Minibinder variants against bacterial 6-carboxy-5,6,7,8-tetrahydropterin synthase

The target was bacterial 6-carboxy-5,6,7,8-tetrahydropterin synthase.

Target sequence: MAETFTVRVQKEQFTFCAAHFITYEGDKCERLHGHNYRVAVELAGPLDQNAYVFDFIALKHLVRQLTEQLDHRMLVPLHNPHFRLEVGEQEVVLQYANRQWRFPRDDCVLLPLGNTTAELLAKYLAERIRSLLRDKGFLPYWLRVEIEEAPGQTATYTWTNEDR

Starting binder sequence: GYIRHPKSALDDLILLLDIMRNALKELGKYGQTTLVLDNGFTEIRIKDAKLAKKVIKKVKKALKKKGAKESEIEVKLPKENQ

Co-folded model of the target and the binder:
């Protein structure tokens, strides 16, 4: 068995408050609500010349950068087949059946997701972190993102190098 | 006018937003475009006729660069003076 080193950043430093709703059971849509999400990120990789896997300060900045983009926003899923979306310069209009919501454009973040479940948000953040790490020349053995949408309700996404 | 394509032909929202913003800046116009996502399709609606021609051209070029086929793209050019 080969040994593996990991680093993890977590807890109150990496929170974001966001509003959303999801579709479920093929024909239902939640009422508008929100969560105080908490994020944890863990990755594994080789040690460098200084016996580090990856700089904790750098990792914290990457995670904070991403959570700040979601904080105090309405999470809008671009790929939900049950929604009709109109994205203008000043407003986003979302329609589901006979219901309609209208948001200021700047209150929204548009996400390339089918639903804004904690699972898919974890995957989204992992993909963004991988891209940022690649830009810094770092390729981990694996990367894990946890999103807690409520106390005791946590979704986890894990990416491993062979899944590219 | 508009340009419409399946979402599968171009899923990159950032790219679409960049195309829209660059075209608006080049022509000094705001409030002229709407991105519509509906039933598996992406449509950019453009009110101004000259802006529509430029936005449609840029979006079409980006779609083809990403591998979209001409048959996957629907375009309606505005009539001038209407």
């Amino acid at each position: 068995m080969a040994e593996t080193f990991t680093v993890r950043v977590q807890k109150e430093q990496f929170t974001f408050c966001a509003a959303h709703f999801i579709t479920y059971e093929g024909d239902k849509c939640e009422r508008l609500h929100g969560h105080n999400y908490r994020v944890a990120v863990e990755l594994a990789g080789p040690l460098d010349q200084n016996a580090y896997v990856f700089d904790f300060i750098a990792l914290k900045h990457l995670v904070r950068q991403l959570t700040e983009q979601l904080d105090h926003r309405m999470l809008v899923p671009l790929h939900n087949p049950h929604f009709r979306l109109e994205v203008g310069e000043q407003e986003v209009v979302l329609q589901y059946a006979n219901r309609q919501w209208r948001f200021p454009r700047d209150d929204c973040v548009l996400l390339p997701l089918g639903n804004t479940t904690a699972e898919l948000l974890a995957k989204y953040l992992a993909e963004r972190i991988r891209s940022l790490l690649r830009d810094k020349g770092f390729l981990p053995y694996w990367l894990r993102v946890e999103i807690e949408e409520a106390p005791g309700q946590t979704a986890t996404y894990t990416w491993t190098n062979e899944d590219r | 006018g508009y340009i419409r394509h399946p979402k599968s032909a171009l899923d990159d929202l950032i790219l679409l937003l960049d195309i829209m913003r660059n075209a608006l800046k080049e022509l000094g116009k705001y409030g002229q475009t709407t991105l519509v996502l509906d039933n598996g399709f992406t449509e950019i609606r453009i009110k101004d006729a000259k802006l529509a021609k430029k936005v449609i051209k840029k979006v079409k070029k980006a779609l083809k660069k990403k591998g979209a086929k001409e048959s996957e793209i629907e375009v309606k050019l505005p009539k001038e003076n209407q």

All structures and binding effects described here, however plausible, were computed rather than measured.

1. The binder replacements L24→N, L37→M and R45→Y scored far below the starting design, which served as the first template. In that template, L37 on the second strand lay against the target's L78 and L85 and shared a backbone hydrogen bond with L85. Binder L24 grazed target E89, and binder R45 sat near the similarly charged target R84. The variant could not be placed reliably, so any relief of that repulsion could not be assessed.

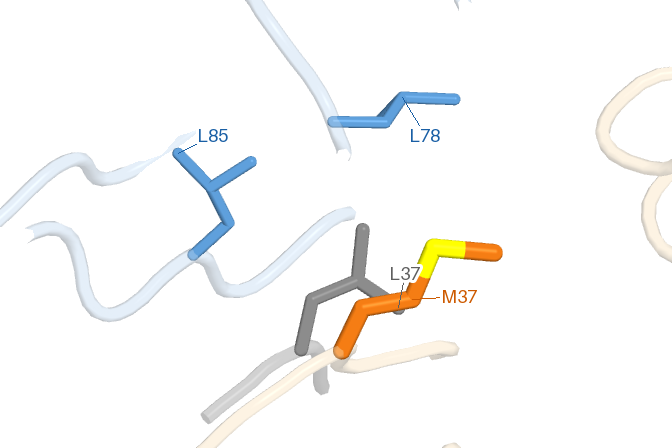
L37→M overlaid on the earlier pose near target L78 and L85, with the old side chain gray, the new one orange and target residues blue. Throughout, dashed lines are the polar contacts of just the one model drawn; the discussion ignores those that don't recur across predictions.

2. With L17→P and D38→S, the binder was predicted to bind worse. Its D38 had rested against target R84 in a salt bridge, while L17 in the first helix only brushed target R105. No dependable pose emerged. Serine lacks the charge for that bridge and proline tends to break helices, so either could have been responsible.

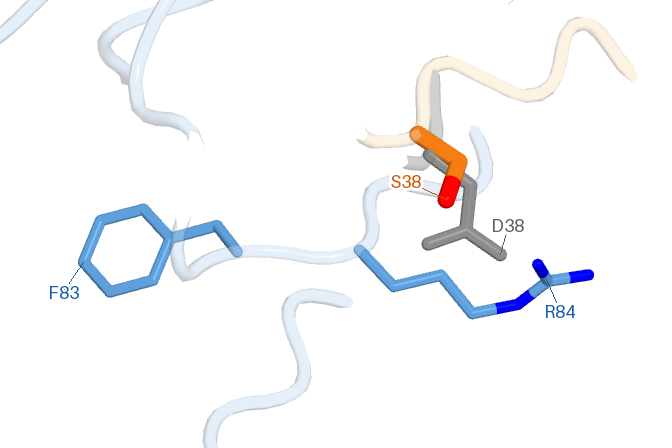
D38→S beside the target's F83 and R84.

3. T34→Q and L35→S made the modelled interaction much weaker. In the template, T34 leaned on target E86, and L35 met target V87 through packing and a backbone hydrogen bond. The variant's position was uncertain. Serine could in principle keep the backbone bond, but it offers little nonpolar surface to a valine, which may account for part of the loss.

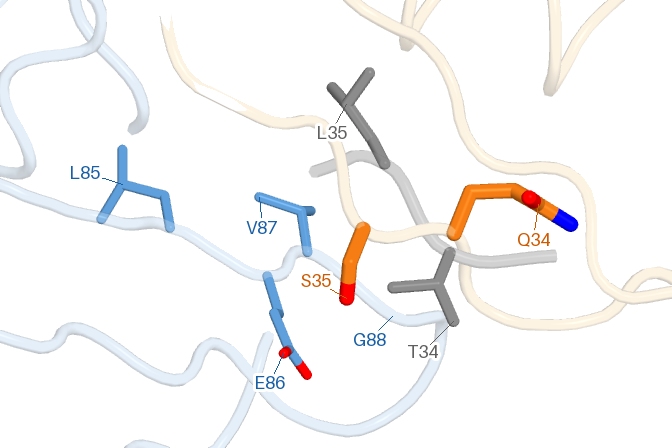
T34→Q and L35→S overlaid on the earlier pose, along target L85, E86, V87 and G88.

4. Together, K7→E, K29→M and Q32→M were expected to hurt binding. All lay in binder loops: K7 skimmed the target's L78, H79 and N80, Q32 just reached target E89, and K29 had no consistent partner. The replacements made the binder more negative, but with such light original contacts and no trustworthy new pose, the cause stayed unclear.

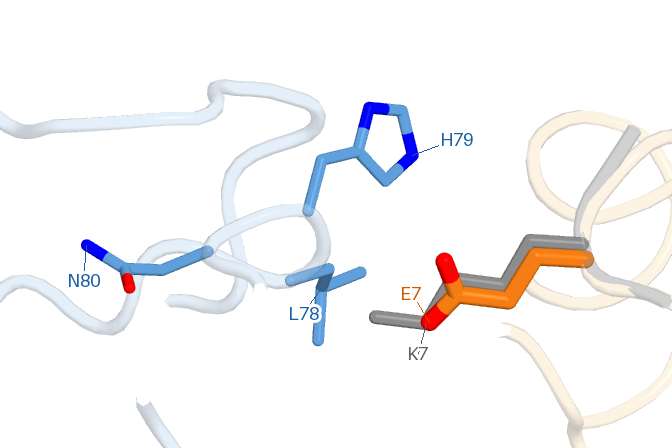
K7→E near the target's L78, H79 and N80.

5. A variant carrying D11→H, L37→D and D38→W was predicted to bind far worse. Binder D11 had only grazed target H79, whereas L37 covered the target's L78 and L85 and D38 paired with its R84. The new complex was unresolved. Putting a carboxylate against leucines while taking one away from an arginine probably suited neither site.

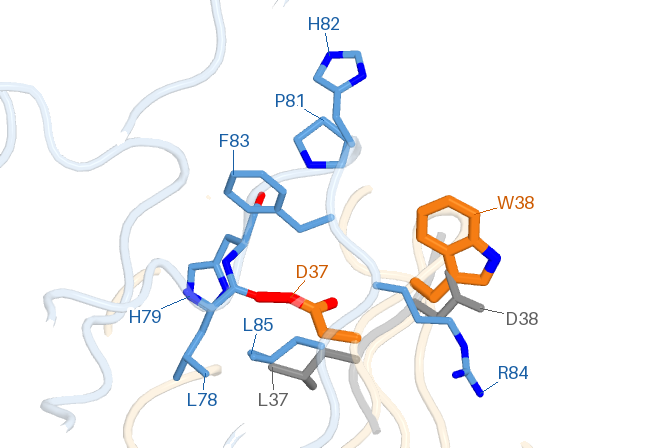
L37→D and D38→W with target residues including L78, F83, R84 and L85.

6. The modelled interaction weakened sharply with V36→H, L37→Y and R45→E. Binder V36 had rested on target E86, next to the L37 contact with the target's leucines. A glutamate at binder position 45 might have attracted target R84, yet any benefit was outweighed. The larger rings may have fitted poorly along the strand, though there was no reliable pose to confirm it.

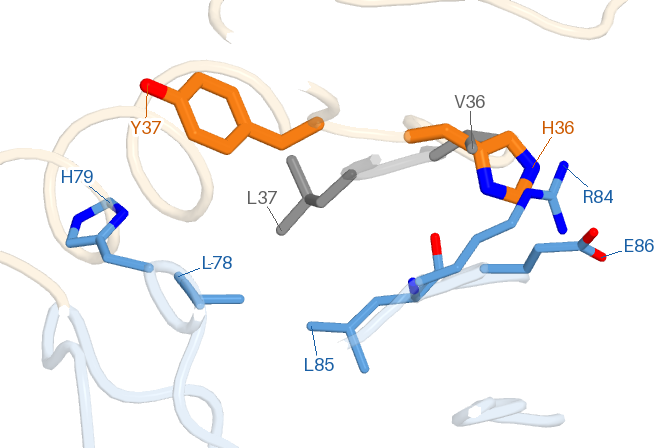
L37→Y and V36→H overlaid on the earlier pose, near target L78, R84, L85 and E86.

7. L24→S, Q32→M and L35→V scored far below the template. Binder L24 and Q32 had been at the fringe of target E89, while L35 sat against target V87. The variant found no convincing placement. As in variant 3, position 35 had been shortened, hinting that leucine's reach mattered, although neither variant changed it alone.

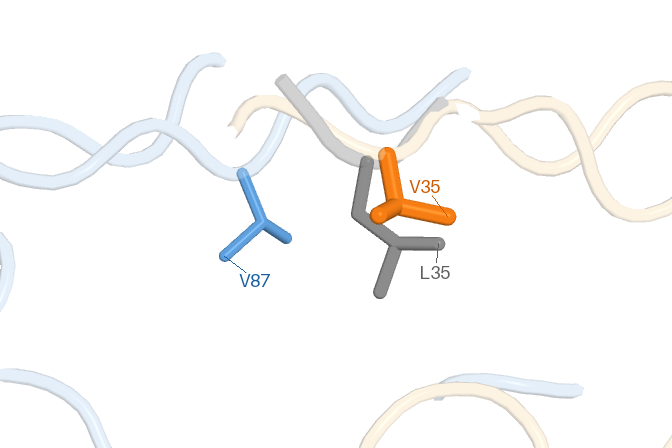
L35→V overlaid on the earlier pose beside target V87.

8. With L10→V, Y30→K and L37→I, the binder was predicted to bind far better, and this variant became the template. I37 kept the backbone bond and packing with target L85, though it no longer lay against target L78. Binder position 10 still had no steady partner, and position 30 lost a faint contact with target E89. Elsewhere, binder R21 was no longer close to target R105. Reduced repulsion there, or isoleucine's preference for strands, may have helped, but no single replacement could be credited.

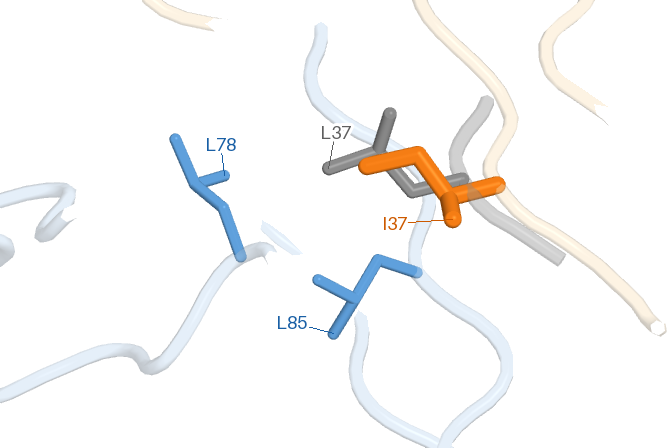
L37→I beside the target's L78 and L85.

9. The pair T34→K and V36→I scored below the new template. Binder K34 formed a salt bridge with target E86, which threonine had only brushed in this template. Meanwhile V36's packing on E86 gave way to glancing contacts between I36 and the target's R84, L85 and E86. An exposed salt bridge often yields little because water competes for the charges, so the exchange may have been a poor one.

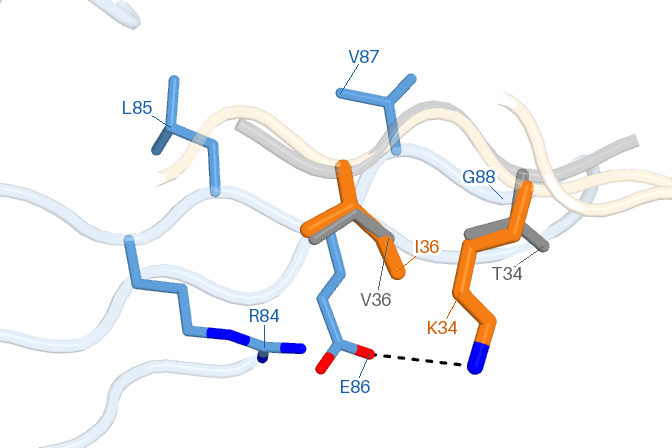
T34→K and V36→I along the target's R84 to G88.

10. K7→I and L24→S made the modelled interaction much stronger, and both were carried into the next template. Binder S24 hydrogen-bonded to target E89, where leucine had simply pressed against it. I7 gave up lysine's packing and hydrogen bond to the backbone of target H79, and binder V36 eased off target E86. A hydroxyl plausibly suited the glutamate better than a hydrocarbon did. However, L24→S had also appeared in variant 7, so it did not guarantee a gain.

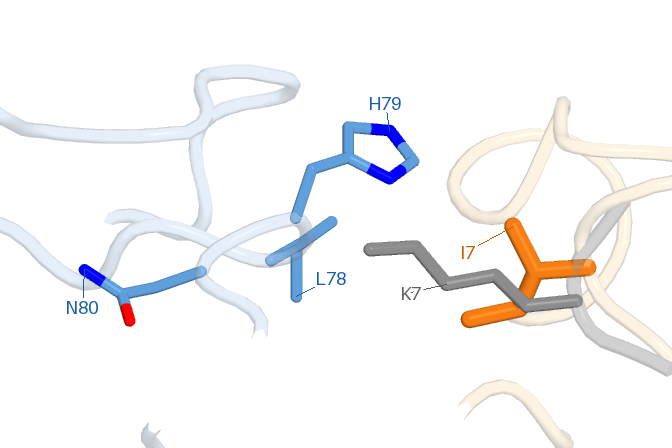
K7→I near the target's L78, H79 and N80.

11. The combination I7→R, T33→I and T34→K was expected to hurt binding greatly. R7 gained packing and a hydrogen bond with target H79, K34 formed a salt bridge with target E86, and binder L17 and V36 settled against target L78 and E86, respectively. I33, however, lost the hydrogen bonds that threonine had made to target E89. The added contacts did not translate into a better prediction, and lysine at 34 again accompanied a decline.

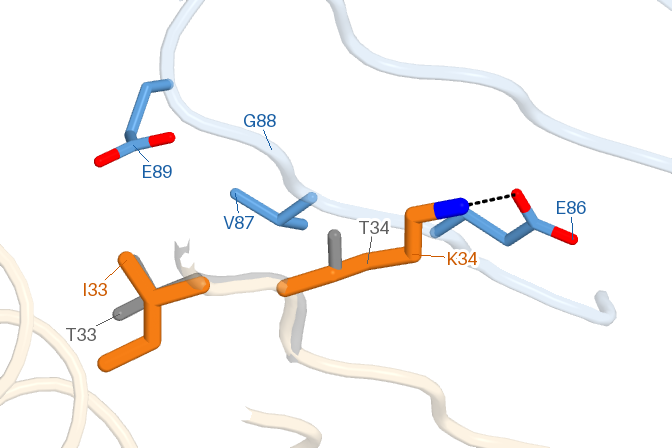
T33→I and T34→K along the target's E86, V87, G88 and E89.

12. After T34→N and V36→Y, the binder scored far below the template. Y36 lay against target E86 and hydrogen-bonded to it, while N34 lost threonine's packing there. The backbones of binder Q32 and T33 released target E89, and binder R45 moved away from target R84. Binder D12, L13 and I14 picked up contacts with target P112, H79 and L110, respectively. Such scattered changes suggested that the whole binder had shifted into a less favorable position.

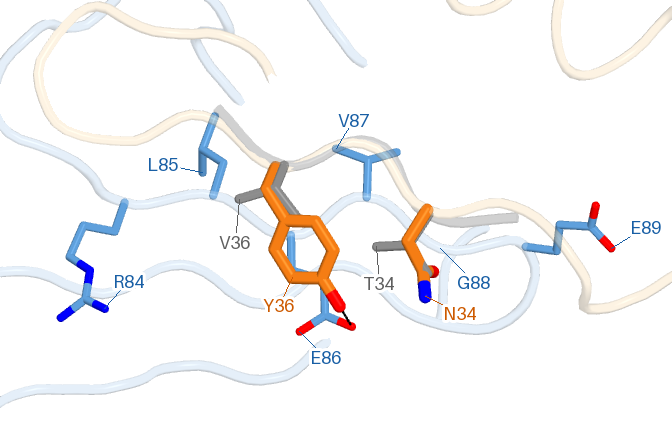
T34→N and V36→Y along the target's R84 to E89.

13. V10→L and T33→M left predicted binding about the same, and the template was kept. Binder position 10 made no lasting contact with either side chain. M33 lost threonine's hydrogen bonds to target E89, and the backbone bond from binder Q32 went too. Unless leucine compensated in some unseen way, those bonds were dispensable here, so their loss alone was a weak explanation for other declines.

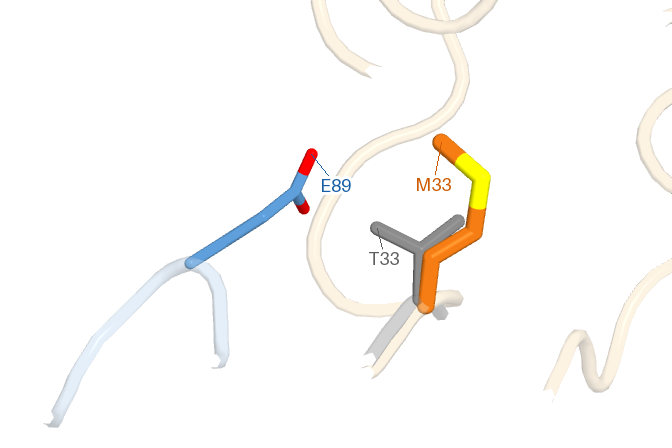
T33→M beside the target's E89.

14. The variant with D11→A, T33→K and V36→W was predicted to bind much worse. In the template, T33 bonded to target E89, while D11 and V36 made only light contact, with target H79 and the R84 to E86 stretch, respectively. Lysine might have paired with E89, but no credible pose was obtained. Tryptophan followed histidine and tyrosine as another ring at binder position 36 in a steep decline, suggesting that bulk there was unwelcome.

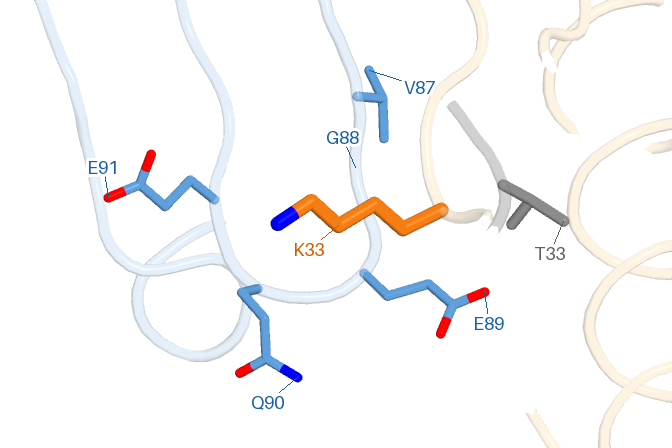
T33→K overlaid on the earlier pose, near the target's V87 to E91.

15. H5→F, I7→K and T33→S greatly weakened the modelled interaction. Binder position 5 had no regular partner before or after, and K7 brushed target N80 and P81 instead of H79. Despite retaining a hydroxyl, S33 did not keep the hydrogen bonds to target E89, nor did binder Q32. Serine favors strands less than threonine, which may have mattered, but given variant 13 the contacts did not explain so large a drop.

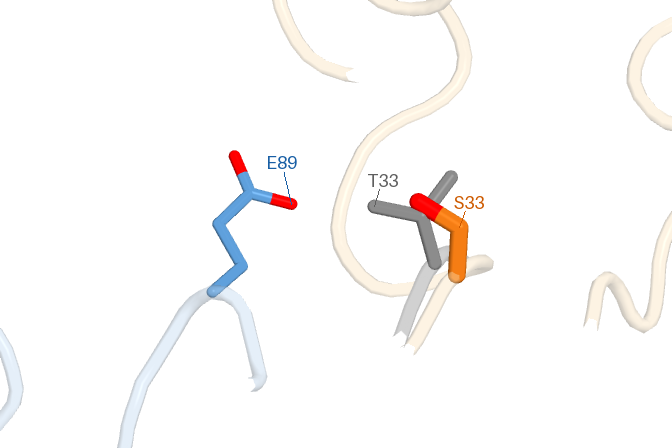
T33→S beside the target's E89.

16. Introducing T33→Y and I37→Y gave a variant that scored far below the template. Y33 rested on target E89 in place of hydrogen-bonding to it. Y37 kept the backbone bond with target L85, but its side chain left L78 and L85 for the target's P81. Tyrosine was probably too large for that leucine patch, a reading consistent with variant 6.

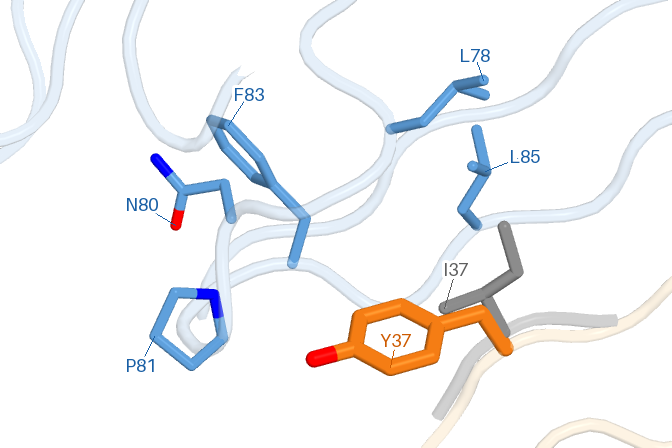
I37→Y among the target's L78, N80, P81, F83 and L85.

17. I14→M and I37→L were together expected to hurt binding. M14, in the first helix, stayed on target L78 and also reached target P112. L37 made the same contacts as isoleucine, while packing on target E86 passed from binder T34 to V36. These contacts offered no clear cause. Alongside variant 8, the result suggested a preference for isoleucine at 37, though neither comparison isolated it.

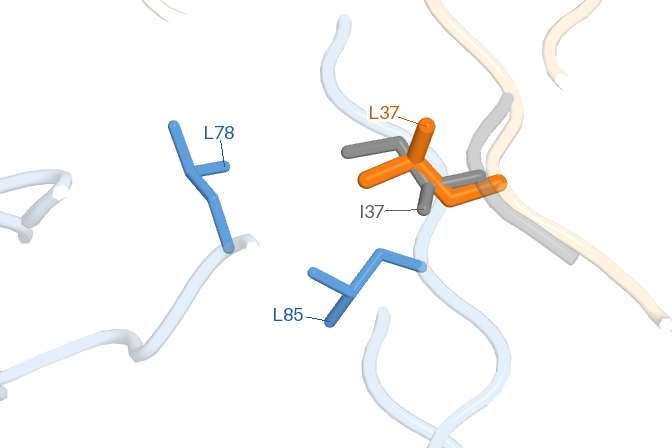
I37→L beside the target's L78 and L85.

18. With K29→L and K30→P, the modelled interaction got weaker. Both lysines in this binder loop had lightly touched target E89; P30 still did, but L29 did not. The backbones of binder Q32 and T33 also lost their bonds to E89. Proline may have reshaped the loop, and removing positive charge near a glutamate may have cost some attraction.

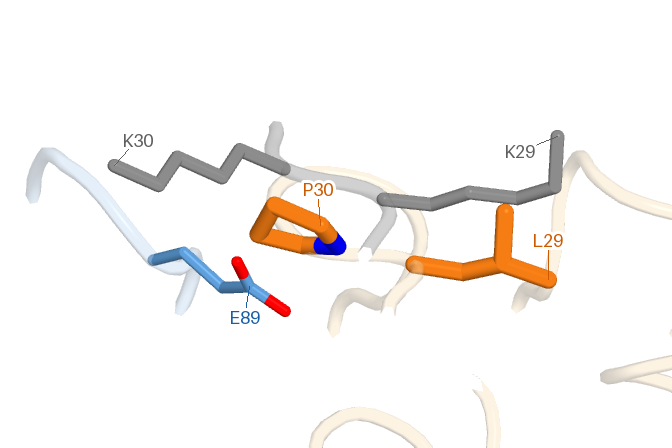
K30→P and K29→L near the target's E89.

The best design overall was variant 10, predicted to bind far better than the start. It carried K7→I, L10→V, L24→S, Y30→K and L37→I, and its interface was modelled with confidence.

Final binder sequence: GYIRHPISAVDDLILLLDIMRNASKELGKKGQTTLVIDNGFTEIRIKDAKLAKKVIKKVKKALKKKGAKESEIEVKLPKENQ

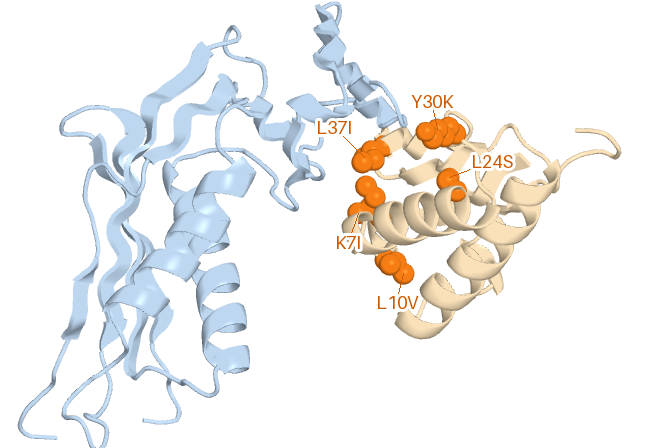
The whole final complex, with the target pale blue, the binder pale orange and side chains that differ from the start as orange spheres.

The predictions favored a binder that paired a strand with the target's R84 to V87 stretch, through backbone bonds from binder L35 to target V87 and from binder I37 to target L85. Along that binder strand, they favored threonine at 34 against target E86, leucine at 35, a compact valine at 36, isoleucine at 37 over target L78 and L85, and aspartate at 38 opposite target R84. On the binder's helix, nonpolar L13 and I14 covered target L78, and L17 covered target V87. Target E89 took hydrogen bonds from binder S24, T33 and the backbone of positions 31 to 33, although methionine appeared tolerable at 33.

Because every variant combined replacements, the cautions were tentative. Predicted binding fell in binders with rings at 36, tyrosine or aspartate at 37, shorter side chains at 35, no acid at 38, any tested replacement at 34, or proline at 17 or 30. Binder R45 remained close to target R84, and relieving that like-charge pairing was never tested alone. Overall, the predictions favored keeping the paired strand and its nonpolar cover snug over adding bulk or charged contacts around it.